Fitting a nanobody to a DUF3253 helical surface

The site on this DUF3253 domain-containing protein posed a mixed chemical problem. Leucines, valines and an isoleucine offered a greasy helical surface, bordered by polar side chains and backbone groups. A binder had to cover the hydrocarbon without leaving those polar groups short of hydrogen-bonding partners. All structures and outcomes here were computed, and none was tested experimentally.

Target sequence: MIRHLLAQRRPEQSICPSEVARALSDDAAVWRSLMPQVRTVAAAAAGRGLVRITQQGRTVDPATARGPIRLMRGPHFD

Starting nanobody: QVQLQESGGGLVQAGGSLRLSCAASGSIDDDTVVGWYRQAPGKQREFVAISWATLTGYAGSVKGRFTISRDNAKNTVYLQMNSLEPEDTAVYYCNVRRDGRTYWGQGTQVTVSA

Backbone model:
Amino acid sequence: MIRHLLAQRRPEQSICPSEVARALSDDAAVWRSLMPQVRTVAAAAAGRGLVRITQQGRTVDPATARGPIRLMRGPHFD
Amino acid sequence: QVQLQESGGGLVQAGGSLRLSCAASGSIDDDTVVGWYRQAPGKQREFVAISWATLTGYAGSVKGRFTISRDNAKNTVYLQMNSLEPEDTAVYYCNVRRDGRTYWGQGTQVTVSA
């Protein structure tokens, strides 16, 4: 899912976790409830280098980052 | 193309259990989004459950009673339905999302008698 969404963008572009959740469900109550787990899946993907998790254009550690994050292609995206 | 075949539906008394299966013709992996939906006569199709990697989600009406699971080695998705109620009566559909495409099964009827 995350790889597919990022592949539709230019390599320098980012997406937010809510774009991932909305792609999983178009029901607002459902996709909002999925947000914590989307963040967990994204963190695991970052650990594998599939994505980078960023804030204000800077790569951050998902375990310590607070506030809104963005997802970008990682060094092992391909 | 992914082809999906649901099975395990039938008639069950209220309070009973059923396990639905969905066999996929292509491989499924953790990046593949799988889900269950249902449609009762005269109603809109509604979300039941979704699975993606470690993520699972449920409709509020089934949370705590239904469990989605998957066996990627067998290319099969399951829905364990416990504590069934007459309101759970519907045709249940398997759904798979892969490579930007969405695939649906033909459906399996579940009927819960009072």

Numbering runs sequentially along each chain, not by an antibody scheme. Each step made one or more swaps in the incumbent, the best design so far, and was compared with it. At the start, the binder's CDR2 loop lay across the greasy surface, with CDR1 and CDR3 hydrogen-bonded to target backbone nearby.

Step 1 was Gly57Leu, which was predicted to make binding much worse. The CDR2 glycine had only grazed target Leu34, and with leucine the model found no convincing pose. The loop may have needed glycine's small size or backbone freedom. The start remained the incumbent.

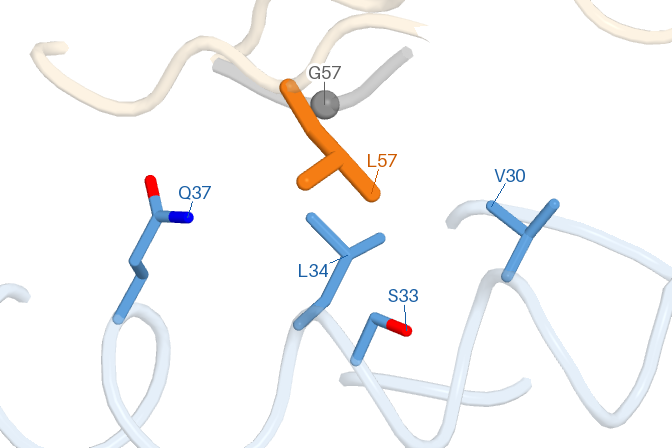
Gly57Leu near target Val30, Ser33, Leu34 and Gln37, with the old side chain gray, the new one orange and target residues blue. In every panel, a dashed line is a polar contact in that particular model; the text goes by what most predictions agree on, which may be fewer bonds.

In step 2, Ile50Val + Trp52Phe + Arg97Leu appeared to leave the binder far worse at binding in the model. In CDR2, Ile50 had rested on target Leu24, and Trp52 on target Met1, Ile2, Val20, Leu24 and Val41. CDR3's Arg97 had hydrogen-bonded to the backbone of target Ala23 and Leu24, which a leucine side chain cannot do. No reliable pose emerged, and no single swap could be blamed.

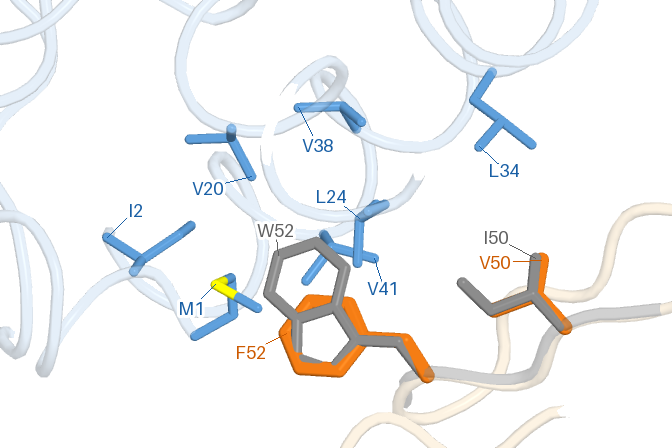
Trp52Phe and Ile50Val, laid onto the earlier pose, with target Met1, Ile2, Val20, Leu24 and Val41.

Step 3 introduced Leu55Val + Gly57Phe + Arg97Lys; the binder was now expected to bind much less readily. CDR2's Leu55 had nestled against target Leu24, Leu34, Gln37 and Val38, whereas the shorter valine reached only Gln37. Phe57 met target Ser33 and Leu34, but Lys97 lay against target Leu24 without arginine's hydrogen bonds, and binder Thr56 lost its backbone bond to target Gln37. The new contacts apparently did not repay these losses.

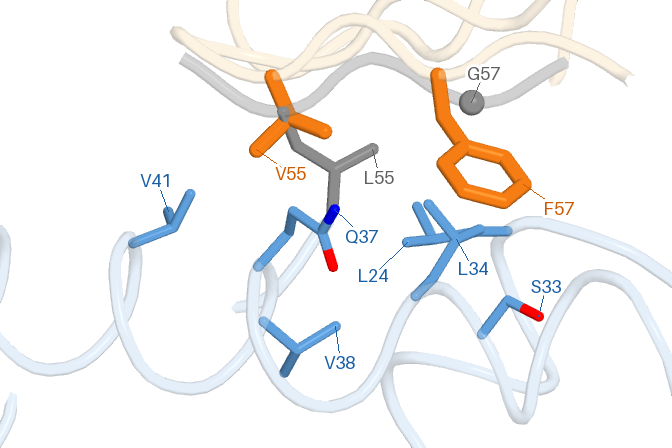
Leu55Val and Gly57Phe with target Leu24, Ser33, Leu34, Gln37 and Val38.

Summary for step 4, Leu55Gly + Thr56Ala + Gly100Asp: a large predicted setback. The swaps removed Leu55's packing side chain, trimmed its neighbour and put a charge in CDR3, where Gly100 had brushed target His4. The complex could not be placed with confidence, so the cause stayed open.

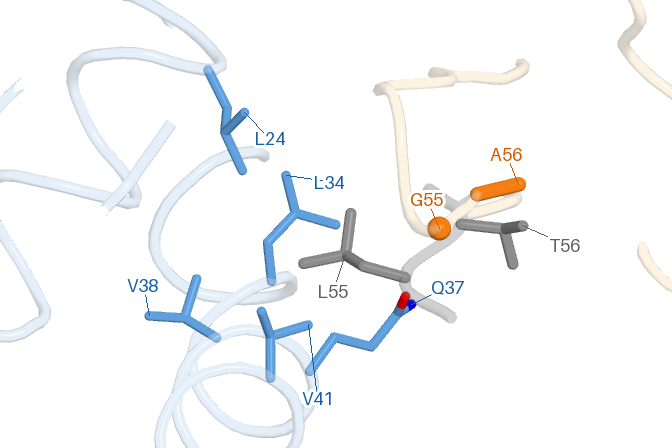
Leu55Gly and Thr56Ala with target Leu24, Leu34, Gln37 and Val38.

Given Asp31Met + Trp52Thr + Gly100Ser in step 5, the binder was predicted to bind far worse. CDR1's Asp31 had hydrogen-bonded to the backbone of target Met1. Its carboxylate and the broad ring at binder position 52 both disappeared, and either loss could have contributed to the lack of a dependable pose.

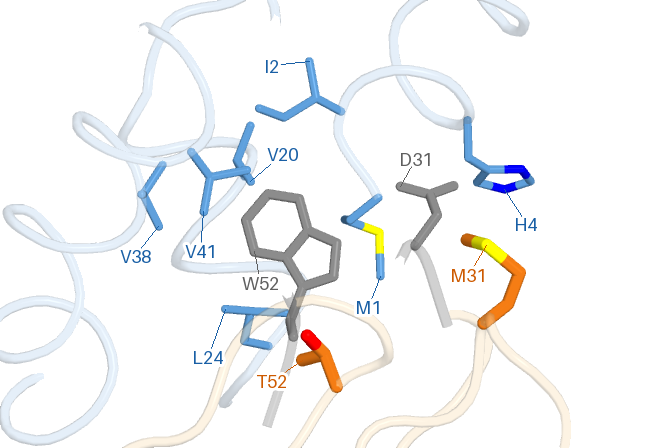
Trp52Thr and Asp31Met with target Met1, Ile2, His4, Val20, Leu24 and Val41.

In step 6, Asp31Asn + Leu55Phe + Thr56Val seemed to weaken modelled binding greatly. The pose shifted. Asn31 bonded to target His4 instead of Met1, and Val56 lacked the backbone bond to target Gln37. Phe55 spread to target Met1 and Val41, while binder Trp52 came off target Ile2 and Val20. The larger ring may have displaced the loop, though its effect was not isolated.

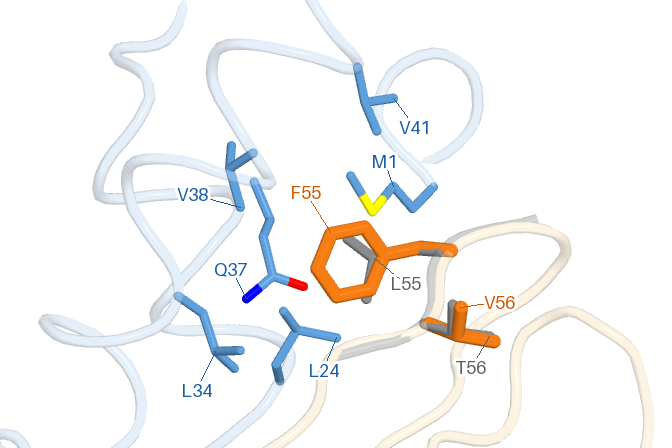
Leu55Phe and Thr56Val with target Met1, Leu24, Leu34, Gln37 and Val41, the old binder laid onto the new pose.

Step 7 brought Val33Thr + Leu55Ile + Arg97Asn; predicted binding fell steeply. CDR1's Val33 had lain against target Met1 and Leu24, so threonine brought a hydroxyl to a greasy spot. Isoleucine moved the branch point at binder position 55, and asparagine shortened the reach at 97. No trustworthy pose remained to separate these effects.

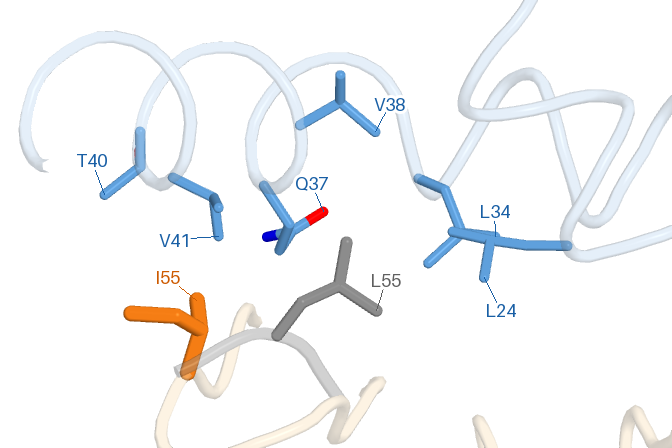
Leu55Ile with target Leu24, Leu34, Gln37 and Val38.

Summary for step 8, Asp31Glu: a predicted improvement. Glutamate kept the bonds to target Met1, added hydrogen bonds to the backbone of target Ile2 and Arg3, and touched target Leu50. Binder Trp52 also gained target Val38. The extra methylene probably let the carboxylate cap the start of the target helix, where backbone NH groups lack partners. This design became the incumbent.

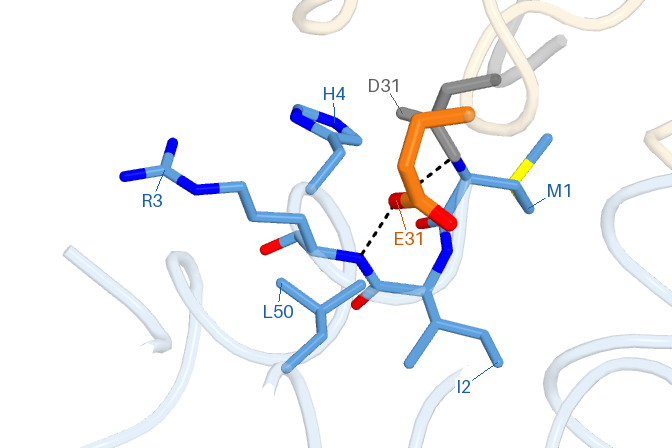
Asp31Glu with target Met1, Ile2, Arg3, His4 and Leu50.

With Ile50Val alone in step 9, the binder was expected to bind about the same. Where isoleucine had pressed on target Leu24, valine only skimmed it and Leu34. Binder Glu31 traded its bonds to target Ile2 and Arg3 for a salt bridge with target Arg48, perhaps an even exchange. The swap was not kept.

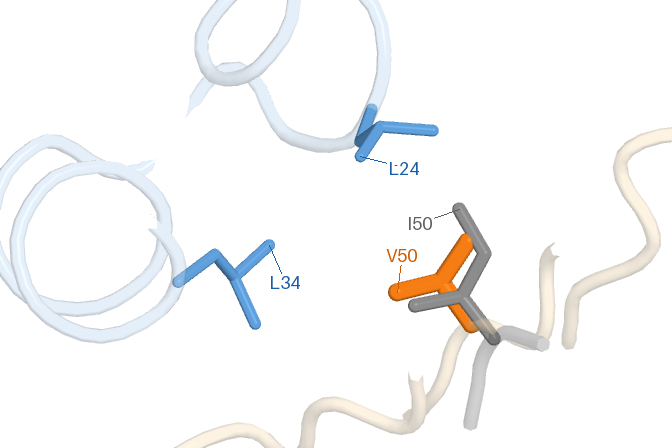
Ile50Val with target Leu24 and Leu34.

In step 10, Gly100Arg appeared to leave the modelled binder much worse at binding. Arginine packed against target His4, which glycine had hardly reached, while binder Trp52 lost target Val38. That small change did not explain so large a drop.

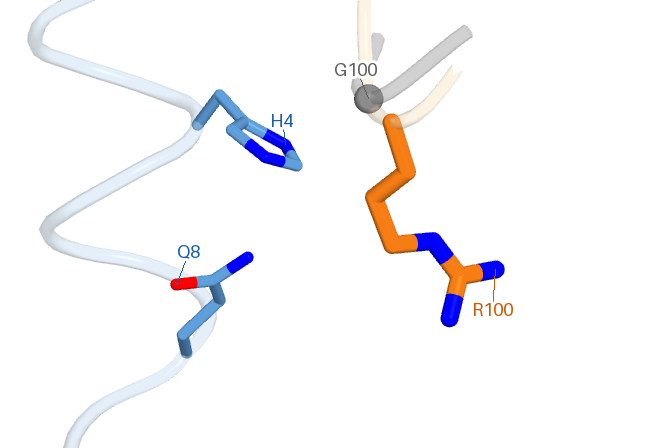
Gly100Arg with target His4 and Gln8.

Step 11 applied Leu55Tyr + Thr56Asn + Gly57Val; the binder was now predicted to bind far less readily. Tyr55 touched target Gln37 and Val41 but gave up Leu24, Leu34 and Val38. Val57 met target Leu34, and Asn56 made no lasting contact. In the shifted pose, binder Arg97 gained a salt bridge to target Asp26, but Glu31 lost bonds to target Met1 and Arg3. Reshaping CDR2 seemed to have unsettled CDR1 too.

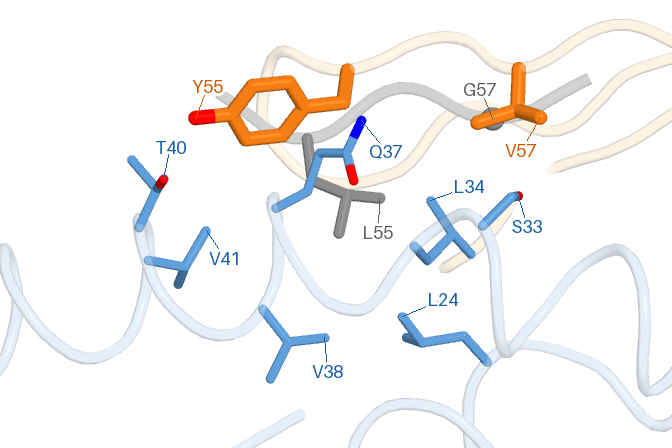
Leu55Tyr and Gly57Val with target Leu24, Leu34, Gln37, Val38 and Val41.

Summary for step 12, Gly100Gln: a severe setback in the prediction. Glutamine lay against target His4 and hydrogen-bonded to target Gln8, but binder Glu31 lost its bond to target Arg3, and Trp52 again lost target Val38. Together with Gly100Arg, this suggested that a long side chain here, charged or neutral, disturbed the fit.

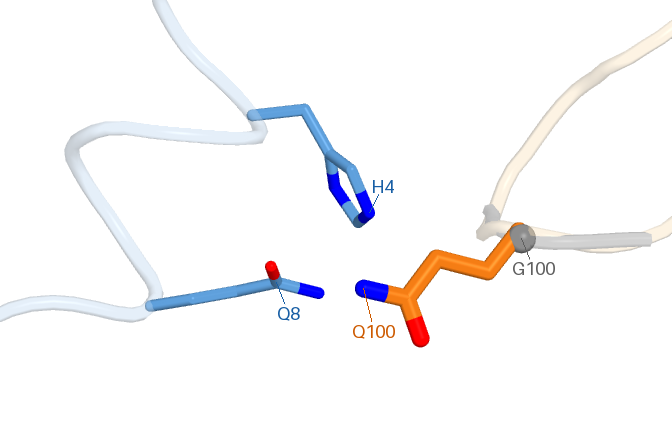
Gly100Gln with target His4 and Gln8, the old binder laid onto the new pose.

Given Val34Thr + Ile50Val + Thr56Arg in step 13, the binder was predicted to bind better. CDR1 position 34 made no persistent target contact before or after, Val50 loosened its hold on target Leu24, and Arg56 kept the backbone bond to target Gln37. These contacts did not account for the gain. Ile50Val alone had been neutral, which pointed to the other swaps or the combination. All three entered the new incumbent.

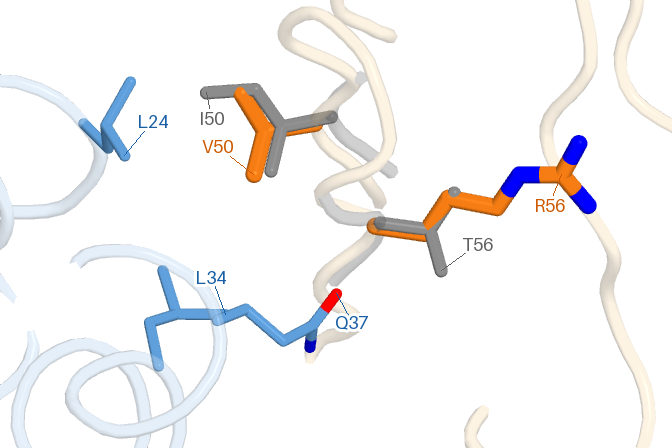
Thr56Arg and Ile50Val with target Leu24, Leu34 and Gln37.

In step 14, Thr54Tyr appeared to make modelled binding far worse. The CDR2 threonine had grazed target Gln37, Thr40 and Val41; tyrosine merely grazed Gln37 and Val41, and binder Glu31 lost its bond to target Arg3. The ring added bulk without useful packing, though the size of the loss remained unexplained.

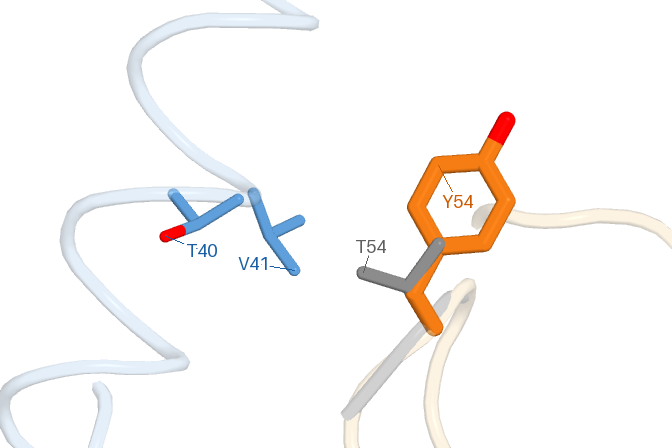
Thr54Tyr with target Thr40 and Val41.

Step 15 was Arg97Trp; the binder was now expected to bind much less readily. Arginine had hydrogen-bonded to the backbone of target Ala23, and tryptophan yielded no credible pose. A long, flexible donor probably suited that carbonyl better than a rigid ring, consistent with the earlier variants carrying leucine, lysine or asparagine.

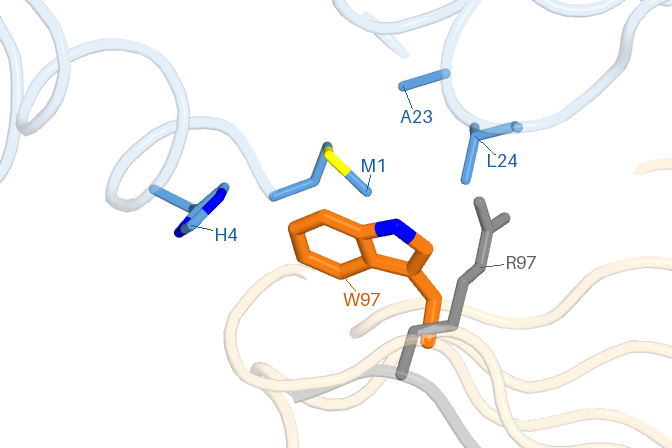
Arg97Trp with target Met1, His4, Ala23 and Leu24.

Summary for step 16, Tyr58Phe: a neutral change in the prediction. Either CDR2 ring only brushed target Val30, so the hydroxyl seemed dispensable. Binder Gly100 gained a backbone bond to target His4 without evident benefit, and the incumbent stayed.

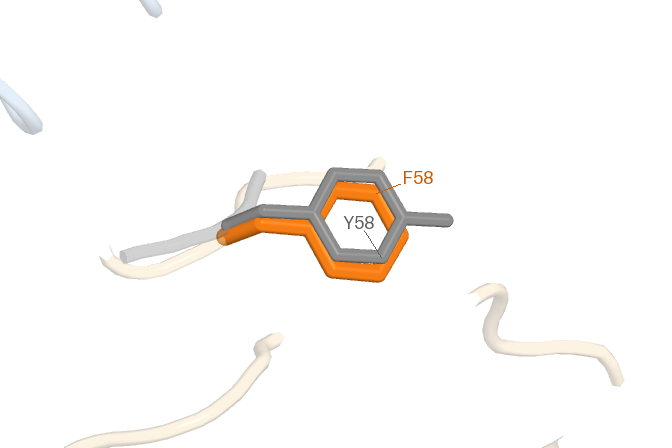
Tyr58Phe, with no target residue close enough to be drawn.

With Trp52Tyr in step 17, the binder was predicted to bind better. Tyrosine gave up target Val20, kept Met1, Ile2, Leu24 and Val41, and added a hydrogen bond to the Ile2 backbone. Binder Glu31 now packed against target Arg3, Val50 settled onto target Leu24, and Gly100 bonded through its backbone to target His4. The phenol plausibly served both the greasy surface and its polar edge, as the earlier phenylalanine and threonine could not. The swap was kept.

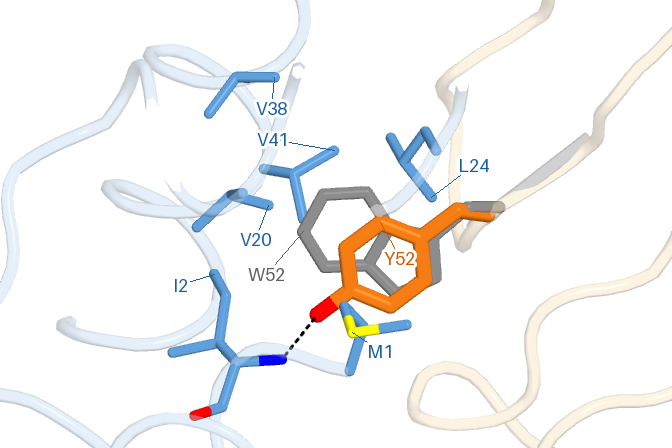
Trp52Tyr with target Met1, Ile2, Val20, Leu24 and Val41.

That design was the best overall. It carried Asp31Glu + Val34Thr + Ile50Val + Trp52Tyr + Thr56Arg, had a confidently modelled interface, and was predicted to bind far better than the start.

Final nanobody: QVQLQESGGGLVQAGGSLRLSCAASGSIDDETVTGWYRQAPGKQREFVAVSYATLRGYAGSVKGRFTISRDNAKNTVYLQMNSLEPEDTAVYYCNVRRDGRTYWGQGTQVTVSA

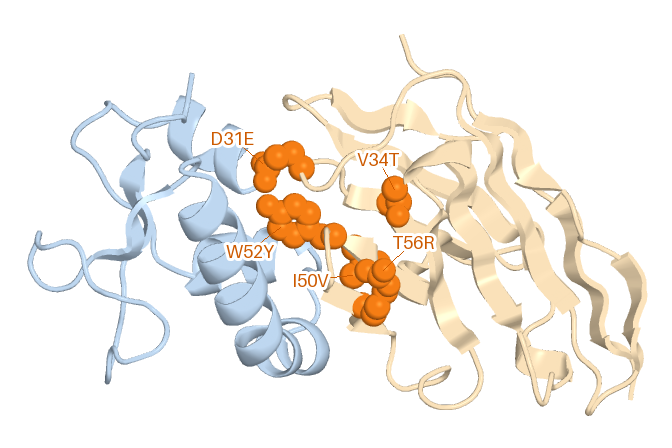
The final complex, target pale blue and binder pale orange, with side chains that differ from the start as orange spheres.

For this target, the predictions favored a compact hydrophobic patch edged with backbone hydrogen bonds. The binder's Tyr52 and Leu55 formed its centre, covering target Met1, Ile2, Leu24, Leu34, Val38 and Val41, although Leu55 was never swapped alone. Binder Val33, framework Phe47, Ala53 and either valine or isoleucine at 50 completed the patch. At the edges, the model preferred glutamate at binder position 31 for the target's first helical turn and arginine at 97 for the target Ala23 backbone. Position 56 bonded to target Gln37 through its backbone, with either threonine or arginine. The predictions argued against large side chains at binder positions 54, 57 and 100, even where these made new contacts.